A methionine on one of the target's helices is the most distinctive feature of this site, a flexible, greasy side chain touched by three different residues of the binder. The target was FliS, the bacterial chaperone that keeps flagellin from assembling too early, here from a gammaproteobacterium. The binder was a nanobody. Every structure and every outcome below came from a computer model, and none was measured.

Target sequence, FliS: MNSQLAVDSYAQVHRSSAVESASPHKLICMLFDGALERIAQAKGAMEYGNIEMKGGKINSAITIVGGLRESLDPDQGGDIAENLDALYIYIQNILMKAHLENNPEKLDEAAHLLNELRSAWAQIGE

Starting nanobody, numbered sequentially along the chain: QVQLQESGGGLVQPGGSLRLSCAASGDTSFILLVGWYRQSPGKQRELVATIGYLGRTKHVYSVKGRFTISRENAKNAWYLQMNSLKPEDTGVYYCHADDLFEDPSWGQGTQVTVSS

A model of the two together, with the target as the first chain:
């Protein structure tokens, strides 16, 4: 990514943060944060034995990761976009398994992977 | 919180067409995914089609080529064009919206009946 373009996009987000639509970079950050929040809520619901809430939050997290997948541009990304899509699919699959198996370690794995991706994405926008 | 209202259901003969509408009110700025679901009597609600916030669509195989999900951003509305309808398409059709920040929203449903 062109470093001047990334800087211009980041500055534009700061200037428009109150009312306008999020920049593409900020929207992706919000998707990561939203997915991570849903996973944390699902883990809490799992601890309380609230199966309905657990399933709902996991489904929401899967949908948000789907939004990350929709944002991928195969024309510009090539192999990198394909590898990211496969990783997002993996995350969606372990989220589904976490629900079916009532397995908090799979929620932790999904959160860990998303945090690593989120951190890398945030550094690009600076 | 987003509120959804379906319309456009009705009685139609096999082979006919219907266009379902889902109108949204409230803050729609962060809707990530809208889906149409259907529920036949005595069965579980099942997904029919989805459209993402950037326009990516998916349709289940049983309706592929016959149904088309679409959206009109200016009206905060989503549509399901249903062509070549079959008796097995009969059911209550629900609009569902997934949001980045809020819990998902469901509409109340609109009845579709395909019979001679």
């Amino acid at each position: 990514m062109n470093s001047q373009l990334a800087v211009d996009s980041y500055a534009q987000v700061h200037r428009s943060s109150a009312v306008e639509s999020a920049s593409p970079h900020k929207l992706i950050c919000m998707l990561f944060d939203g997915a991570l929040e849903r996973i944390a809520q699902a883990k809490g619901a799992m601890e309380y034995g609230n199966i309905e809430m657990k399933g709902g939050k996991i489904n929401s997290a899967i949908t948000i990761v789907g939004g990350l997948r929709e944002s991928l541009d195969p024309d510009q990304g090539g192999d990198i976009a394909e590898n990211l899509d496969a990783l997002y699919i993996y995350i969606q699959n372990i989220l589904m398994k976490a629900h079916l198996e009532n397995n908090p370690e799979k929620l932790d794995e999904a959160a860990h992977l998303l945090n690593e991706l989120r951190s890398a994405w945030a550094q690009i926008g600076e | 919180q987003v509120q959804l209202q379906e319309s456009g259901g009705g009685l139609v003969q096999p082979g006919g067409s219907l266009r379902l509408s889902c109108a949204a009110s409230g803050d729609t700025s962060f809707i990530l995914l809208v889906g149409w679901y259907r529920q036949s009597p005595g069965k579980q609600r099942e997904l029919v089609a989805t459209i993402g916030y950037l326009g990516r669509t998916k349709h289940v195989y049983s309706v592929k080529g016959r149904f088309t999900i679409s959206r009109e951003n200016a009206k905060n509305a989503w549509y399901l064009q249903m062509n070549s309808l079959k008796p097995e398409d009969t059911g209550v059709y629900y609009c569902h919206a997934d949001d980045l920040f809020e819990d998902p929203s469901w509409g109340q449903g609109t009845q579709v009946t395909v019979s001679s």

The methionine is M30 of the target, and the binder's F30, L100 and F101 packed against it. Nearby, the target offered more greasy surface (L27, L31, T63, I64) with charged residues around it: R38, K57, R69 and E70. The binder's second loop, from Y53 to R56, lay along E70, while D103 in its third loop formed a salt bridge with K57. Each candidate below was compared with the working design of the moment.

## Candidate 1: L to F at position 100

L100 sat in the binder's third loop. Its side chain packed on the target's M30, L31 and I64, and its backbone hydrogen-bonded to R38. Under the L to F replacement, interaction with the target was predicted to be strongly disfavoured, so L100 stayed. The model found no reliable placement for F100. Phenylalanine is also greasy but bulkier, so the likely problem was size.

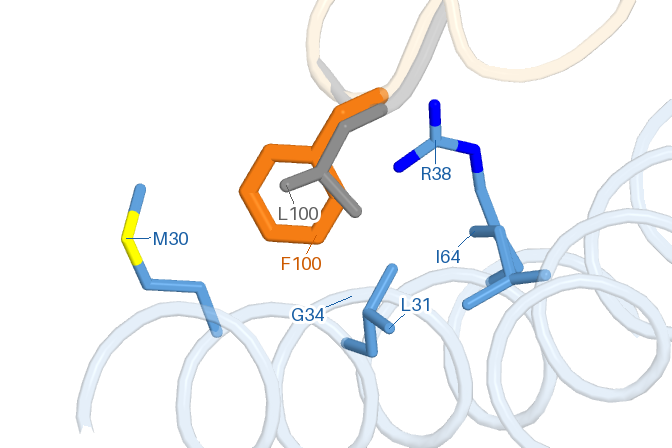
L to F at position 100, laid onto the earlier pose, with the old side chain gray, the new one orange, and target residues M30, L31, G34, R38 and I64 blue. These views use one predicted model apiece and draw its polar contacts as dashes; the text goes by what most predictions agree on, which may be fewer bonds.

## Candidate 2: R to Y at position 56

R56, in the second loop, packed on the target's E70 and hydrogen-bonded to it through its backbone, but its positive charge also lay close to the like charge of R69. In terms of binding the target, R to Y at position 56 presumably made the binder inferior to the working design, by a plain margin, and R56 was kept. Y56 held both contacts with E70 and escaped the like charge, so the contact list does not account for the loss. One possibility is that arginine's positive charge was useful beside the negative E70.

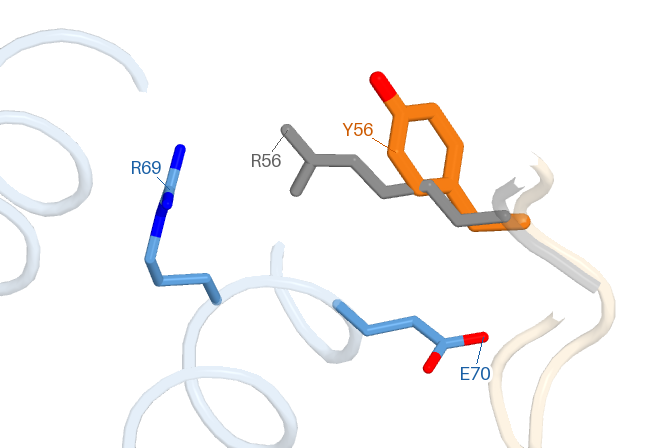
R to Y at position 56, with target residues R69 and E70.

## Candidate 3: L to H at position 54

L54, also in the second loop, packed on the target's E70 and S71, with a backbone hydrogen bond to E70. According to the prediction, the L to H variant bound the target far worse than the working design, and it was dropped. H54 had no dependable position in the model. Histidine is more polar than leucine, and it probably gave up greasy contact here.

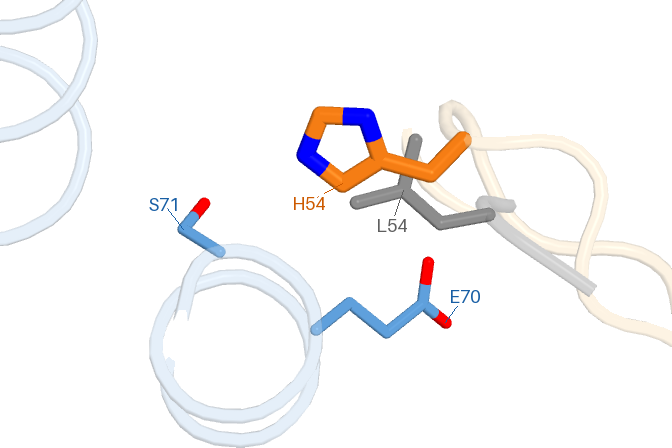
L to H at position 54, with target residues E70 and S71.

## Candidate 4: L to Y at position 32 and L to F at position 33

Two neighbours in the first loop changed together. L32 packed on the target's L31 and I64, and L33 packed on T63. Note re this pair: it was predicted to weaken affinity for the target severely, and both leucines stayed. Neither new side chain could be placed with any certainty. Two larger aromatic rings may have been too bulky for this stretch, but the pair was tested only as a pair, so the fault cannot be assigned to either one.

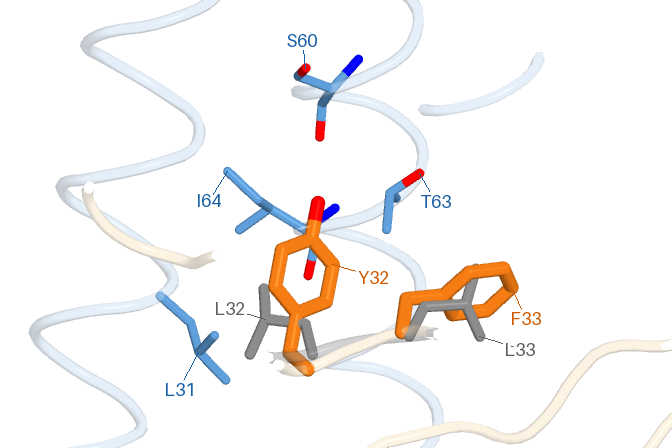
L to Y at position 32 and L to F at position 33, laid onto the earlier pose, with target residues L31, S60, T63 and I64.

## Candidate 5: E to I at position 102

E102, in the third loop, made only marginal contact with the target's R38. With isoleucine there instead, the binder's engagement with the target was likely enhanced, by a plain margin, and I102 entered the working design. The new side chain touched R38 as lightly as the old one had. The one recorded gain was elsewhere, where the binder's F30 now also packed on the target's V19. These contacts do not really explain the improvement, which is surprising given that glutamate and arginine carry opposite charges.

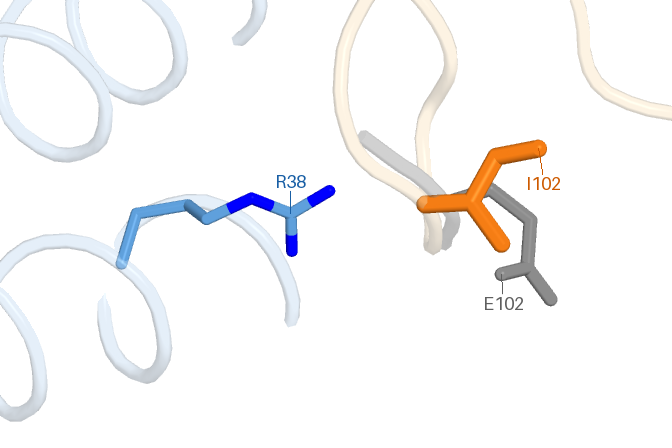
E to I at position 102, with target residue R38.

## Candidate 6: D to E at position 103

D103 formed a salt bridge with the target's K57. Predicted engagement of the target by the D to E variant waned heavily, and D103 was retained. The salt bridge itself survived, but the binder shifted on the target and L54 lost its packing on S71. Glutamate has the same charge on a longer side chain, so the extra length was probably what fitted badly.

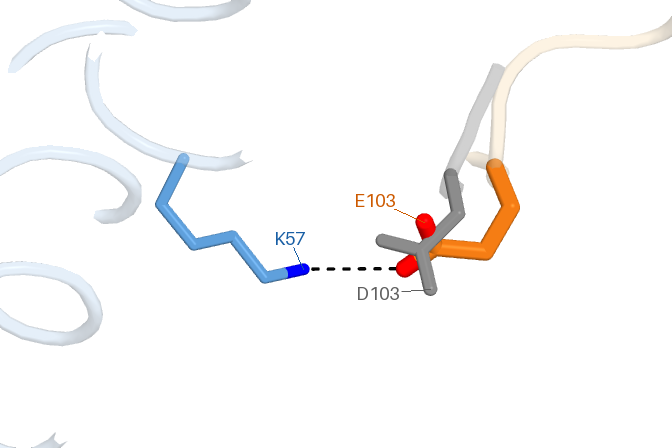
D to E at position 103, with target residue K57.

## Candidate 7: L to Q at position 100

Position 100 came up again, with L100 still packed on the target's M30, L31 and I64 and its backbone still bonded to R38. Under the L to Q replacement, interaction with the target was expected to be strongly disfavoured, and the leucine stayed. Q100 had no trustworthy placement. Glutamine is polar, and it was probably a poor match for such greasy neighbours.

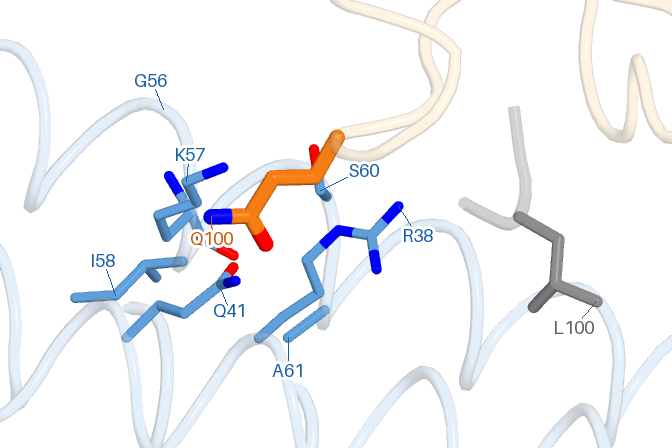
L to Q at position 100, laid onto the earlier pose, with target residues R38, Q41, G56, K57, I58, S60 and A61.

## Candidate 8: T to S at position 28 and G to N at position 52

T28, in the first loop, grazed the target's A18, and G52, in the second, grazed E70. In terms of binding the target, the two replacements together presumably made the binder far inferior to the working design, which was left as it was. The model was unsure where either new residue went. Glycine has no side chain, so asparagine may have brought unwelcome bulk, but nothing here separates its effect from that of the serine.

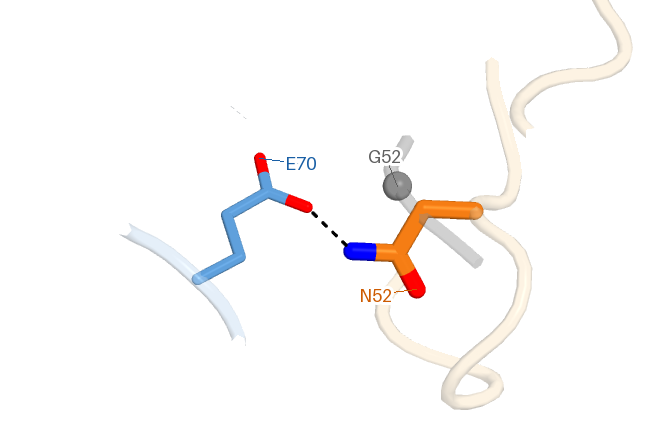
G to N at position 52, with target residue E70.

## Candidate 9: L to Y at position 54 and L to I at position 100

Both positions had been tried before with other residues. L54 packed on the target's E70 and S71 and L100 on M30, L31 and I64, each with a backbone hydrogen bond, to E70 and R38 respectively. According to the prediction, the double variant bound the target better than the working design, by a plain margin, and both replacements were carried forward.

Y54 kept its predecessor's contacts and added L27. I100 kept L31 and the bond to R38 but no longer packed on M30 or I64. The binder also shifted: L32 gained T63, I102 gained a backbone hydrogen bond to R38, and Y53 lost its contacts with G67 and its packing on E70. Tyrosine's larger ring plausibly helped by covering more surface, but the two changes were never tested apart.

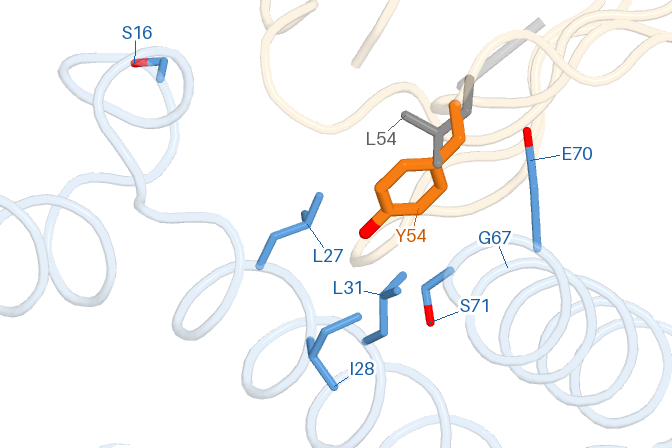
L to Y at position 54, with target residues S16, L27, I28, L31, G67, E70 and S71.

## Candidate 10: D to E at position 103

This replacement returned on the changed background, where D103 still paired with the target's K57. Note re D to E at position 103: it was again predicted to weaken affinity for the target, this time plainly rather than severely, and D103 stayed. E103 kept the salt bridge as before. The longer side chain again seems the likeliest cause.

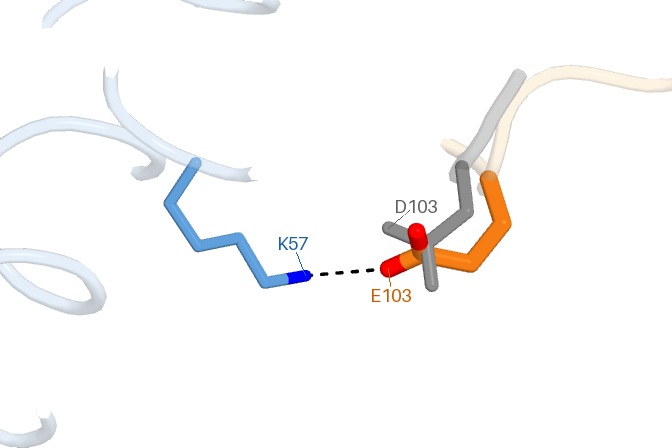
D to E at position 103 in the updated working design, with target residue K57.

## Candidate 11: Y to E at position 54

Y54 packed on the target's L27, E70 and S71, and its backbone bonded to E70. With glutamate there, the binder's engagement with the target was likely badly impaired, and Y54 remained. E54 could not be placed reliably. A negative side chain beside the negative E70 would be expected to repel it.

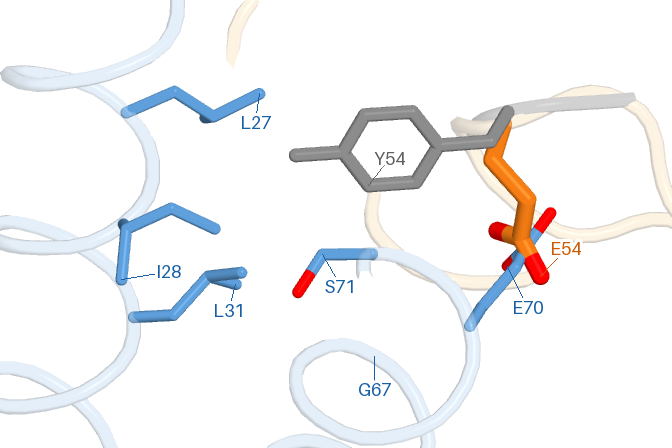
Y to E at position 54, laid onto the earlier pose, with target residues L27, I28, L31, G67, E70 and S71.

## Candidate 12: F to H at position 101

F101, in the third loop, now packed on the target's R15 as well as M30, and its backbone hydrogen-bonded to R38. Predicted engagement of the target by the F to H variant waned severely, and F101 was kept. H101 still packed on M30 but lost R15 and the bond to R38. Histidine's ring is smaller and more polar, probably a weaker partner for methionine.

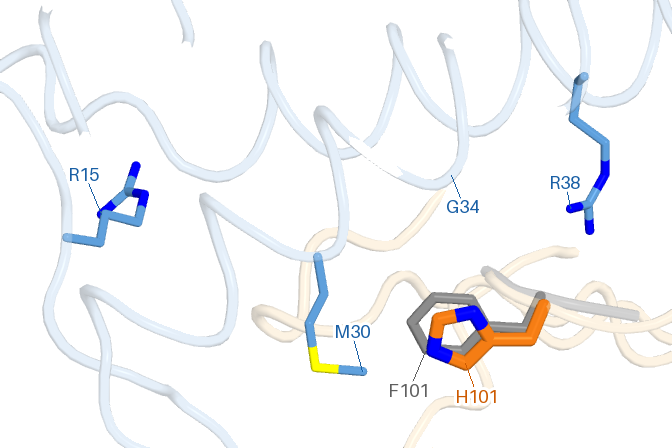
F to H at position 101, with target residues R15, M30, G34 and R38.

## Candidate 13: P to H at position 104

P104, near the end of the third loop, only brushed the target's S60. Under the P to H replacement, interaction with the target was predicted to be strongly disfavoured, so the proline stayed. H104 had no settled position. So slight a contact cannot explain so large a loss. Proline stiffens a chain, and losing that stiffness may have disturbed the loop.

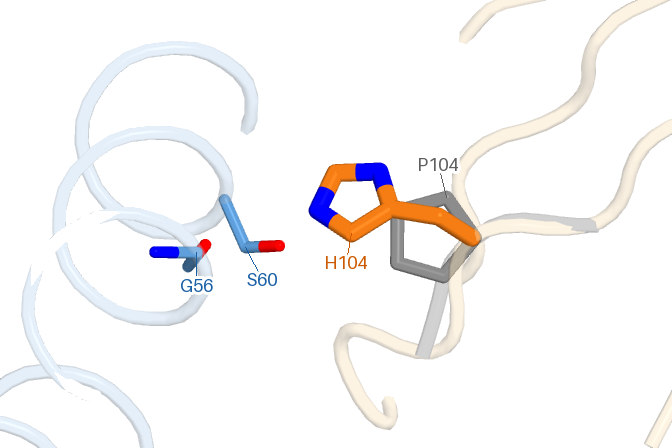
P to H at position 104, laid onto the earlier pose, with target residues G56 and S60.

## Candidate 14: S to N at position 29

S29, in the first loop, packed on the target's V19. In terms of binding the target, S to N at position 29 presumably left the binder on par with the working design, and with nothing gained, S29 was kept. N29 made no lasting contact with the target. The serine's small contact with V19 was probably worth little.

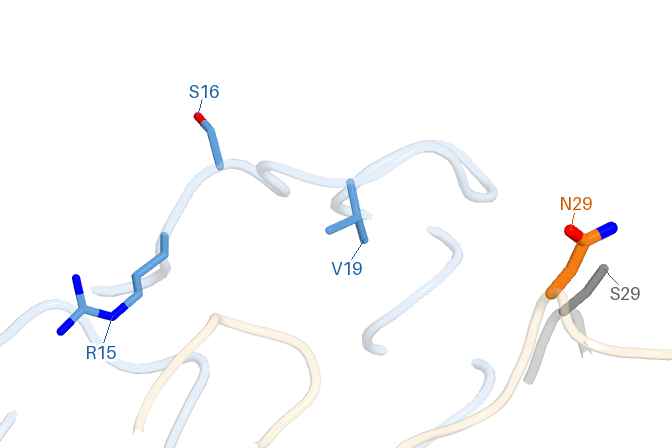
S to N at position 29, with target residues R15, S16 and V19.

## Candidate 15: D to W at position 99

D99, in the third loop, formed a salt bridge with the target's R15 and a backbone hydrogen bond to R38. According to the prediction, the D to W variant bound the target far worse than the working design, and D99 stayed. W99 kept the bond to R38 but, being uncharged, could not pair with R15. F30 gained A22 and F101 gained D33, while F101 lost its own bond to R38. The missing negative charge is the likeliest reason.

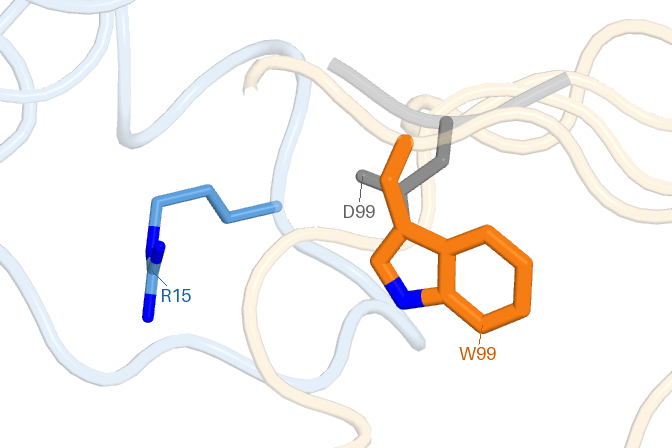
D to W at position 99, with target residue R15.

## Candidate 16: Y to M at position 53 and D to Y at position 103

Y53 packed on the target's L27, with a backbone hydrogen bond to E70, and D103 held its salt bridge with K57. Note re this pair: it was predicted to weaken affinity for the target drastically, and neither replacement was adopted. Neither new side chain had a dependable placement. Tyrosine at 103 carries no charge to offer K57, which may have contributed, but the effect of methionine at 53 cannot be separated out.

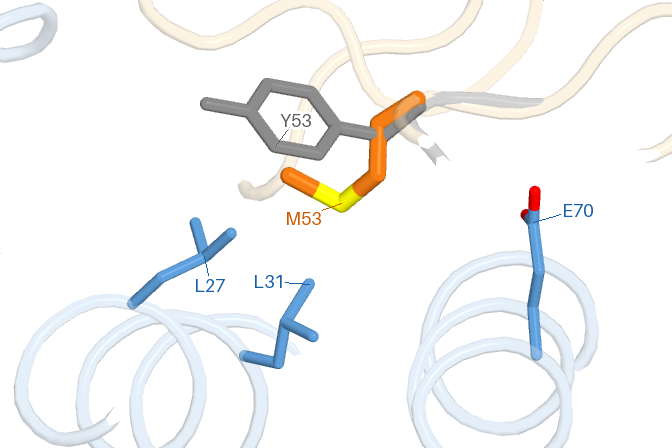
Y to M at position 53, laid onto the earlier pose, with target residues L27, L31 and E70.

## Candidate 17: F to W at position 101

F101 packed on the target's R15 and M30, with its backbone bonded to R38. With tryptophan there, the binder's engagement with the target was likely enhanced, by a plain margin, and W101 joined the working design. It kept M30 and the bond to R38, gave up R15, and gained D33 and G34. Tryptophan's larger aromatic surface probably covered more of the helix.

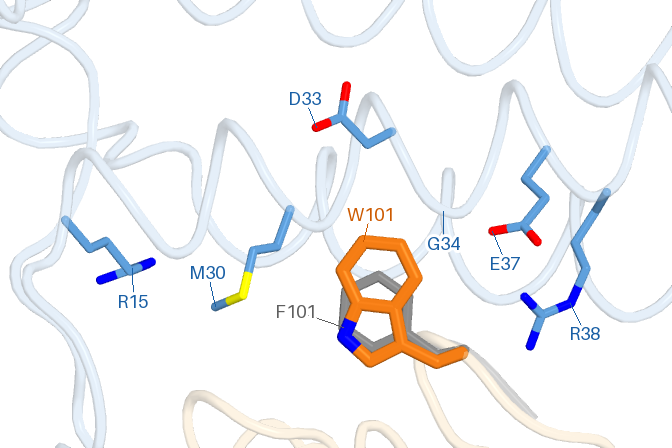
F to W at position 101, with target residues R15, M30, D33, G34, E37 and R38.

## What this target wants from a binder

The overall best was the working design as it then stood, with Y54, I100, W101 and I102. It was predicted to bind far better than the starting nanobody.

Best design: QVQLQESGGGLVQPGGSLRLSCAASGDTSFILLVGWYRQSPGKQRELVATIGYYGRTKHVYSVKGRFTISRENAKNAWYLQMNSLKPEDTGVYYCHADDIWIDPSWGQGTQVTVSS

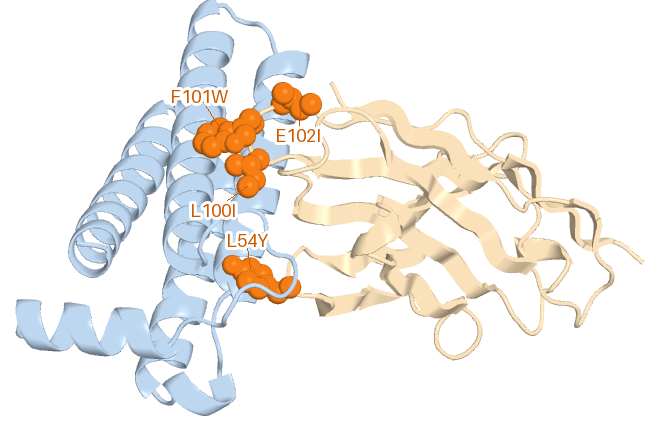
The whole final complex, target pale blue and binder pale orange, with the side chains that differ from the start as orange spheres.

The predictions favored a greasy core around M30 and L31 of the target. At position 101 they favored a large aromatic, with tryptophan ahead of phenylalanine and histidine far behind. Position 100 called for a branched aliphatic: leucine served, isoleucine came in with a successful pair, and phenylalanine and glutamine both failed. Leucines at 32 and 33 are the safe choice, though their aromatic replacements were tried only together.

Along E70, tyrosine looked best at position 54, with the caution that it arrived alongside I100. Histidine and glutamate did poorly there, and a negative charge so near E70 is best avoided. Arginine at 56 was worth keeping despite its closeness to R69.

Charge and length both mattered at the edge of the site. Position 103 favored aspartate opposite K57, since glutamate fell short on two backgrounds even with its salt bridge intact. Aspartate was also preferred to tryptophan at 99. Isoleucine at 102 helped for reasons the contacts leave open.

Finally, light contact did not mean freedom to change. P104 hardly met the target, yet replacing it was predicted to be costly, whereas S29 could change with little effect.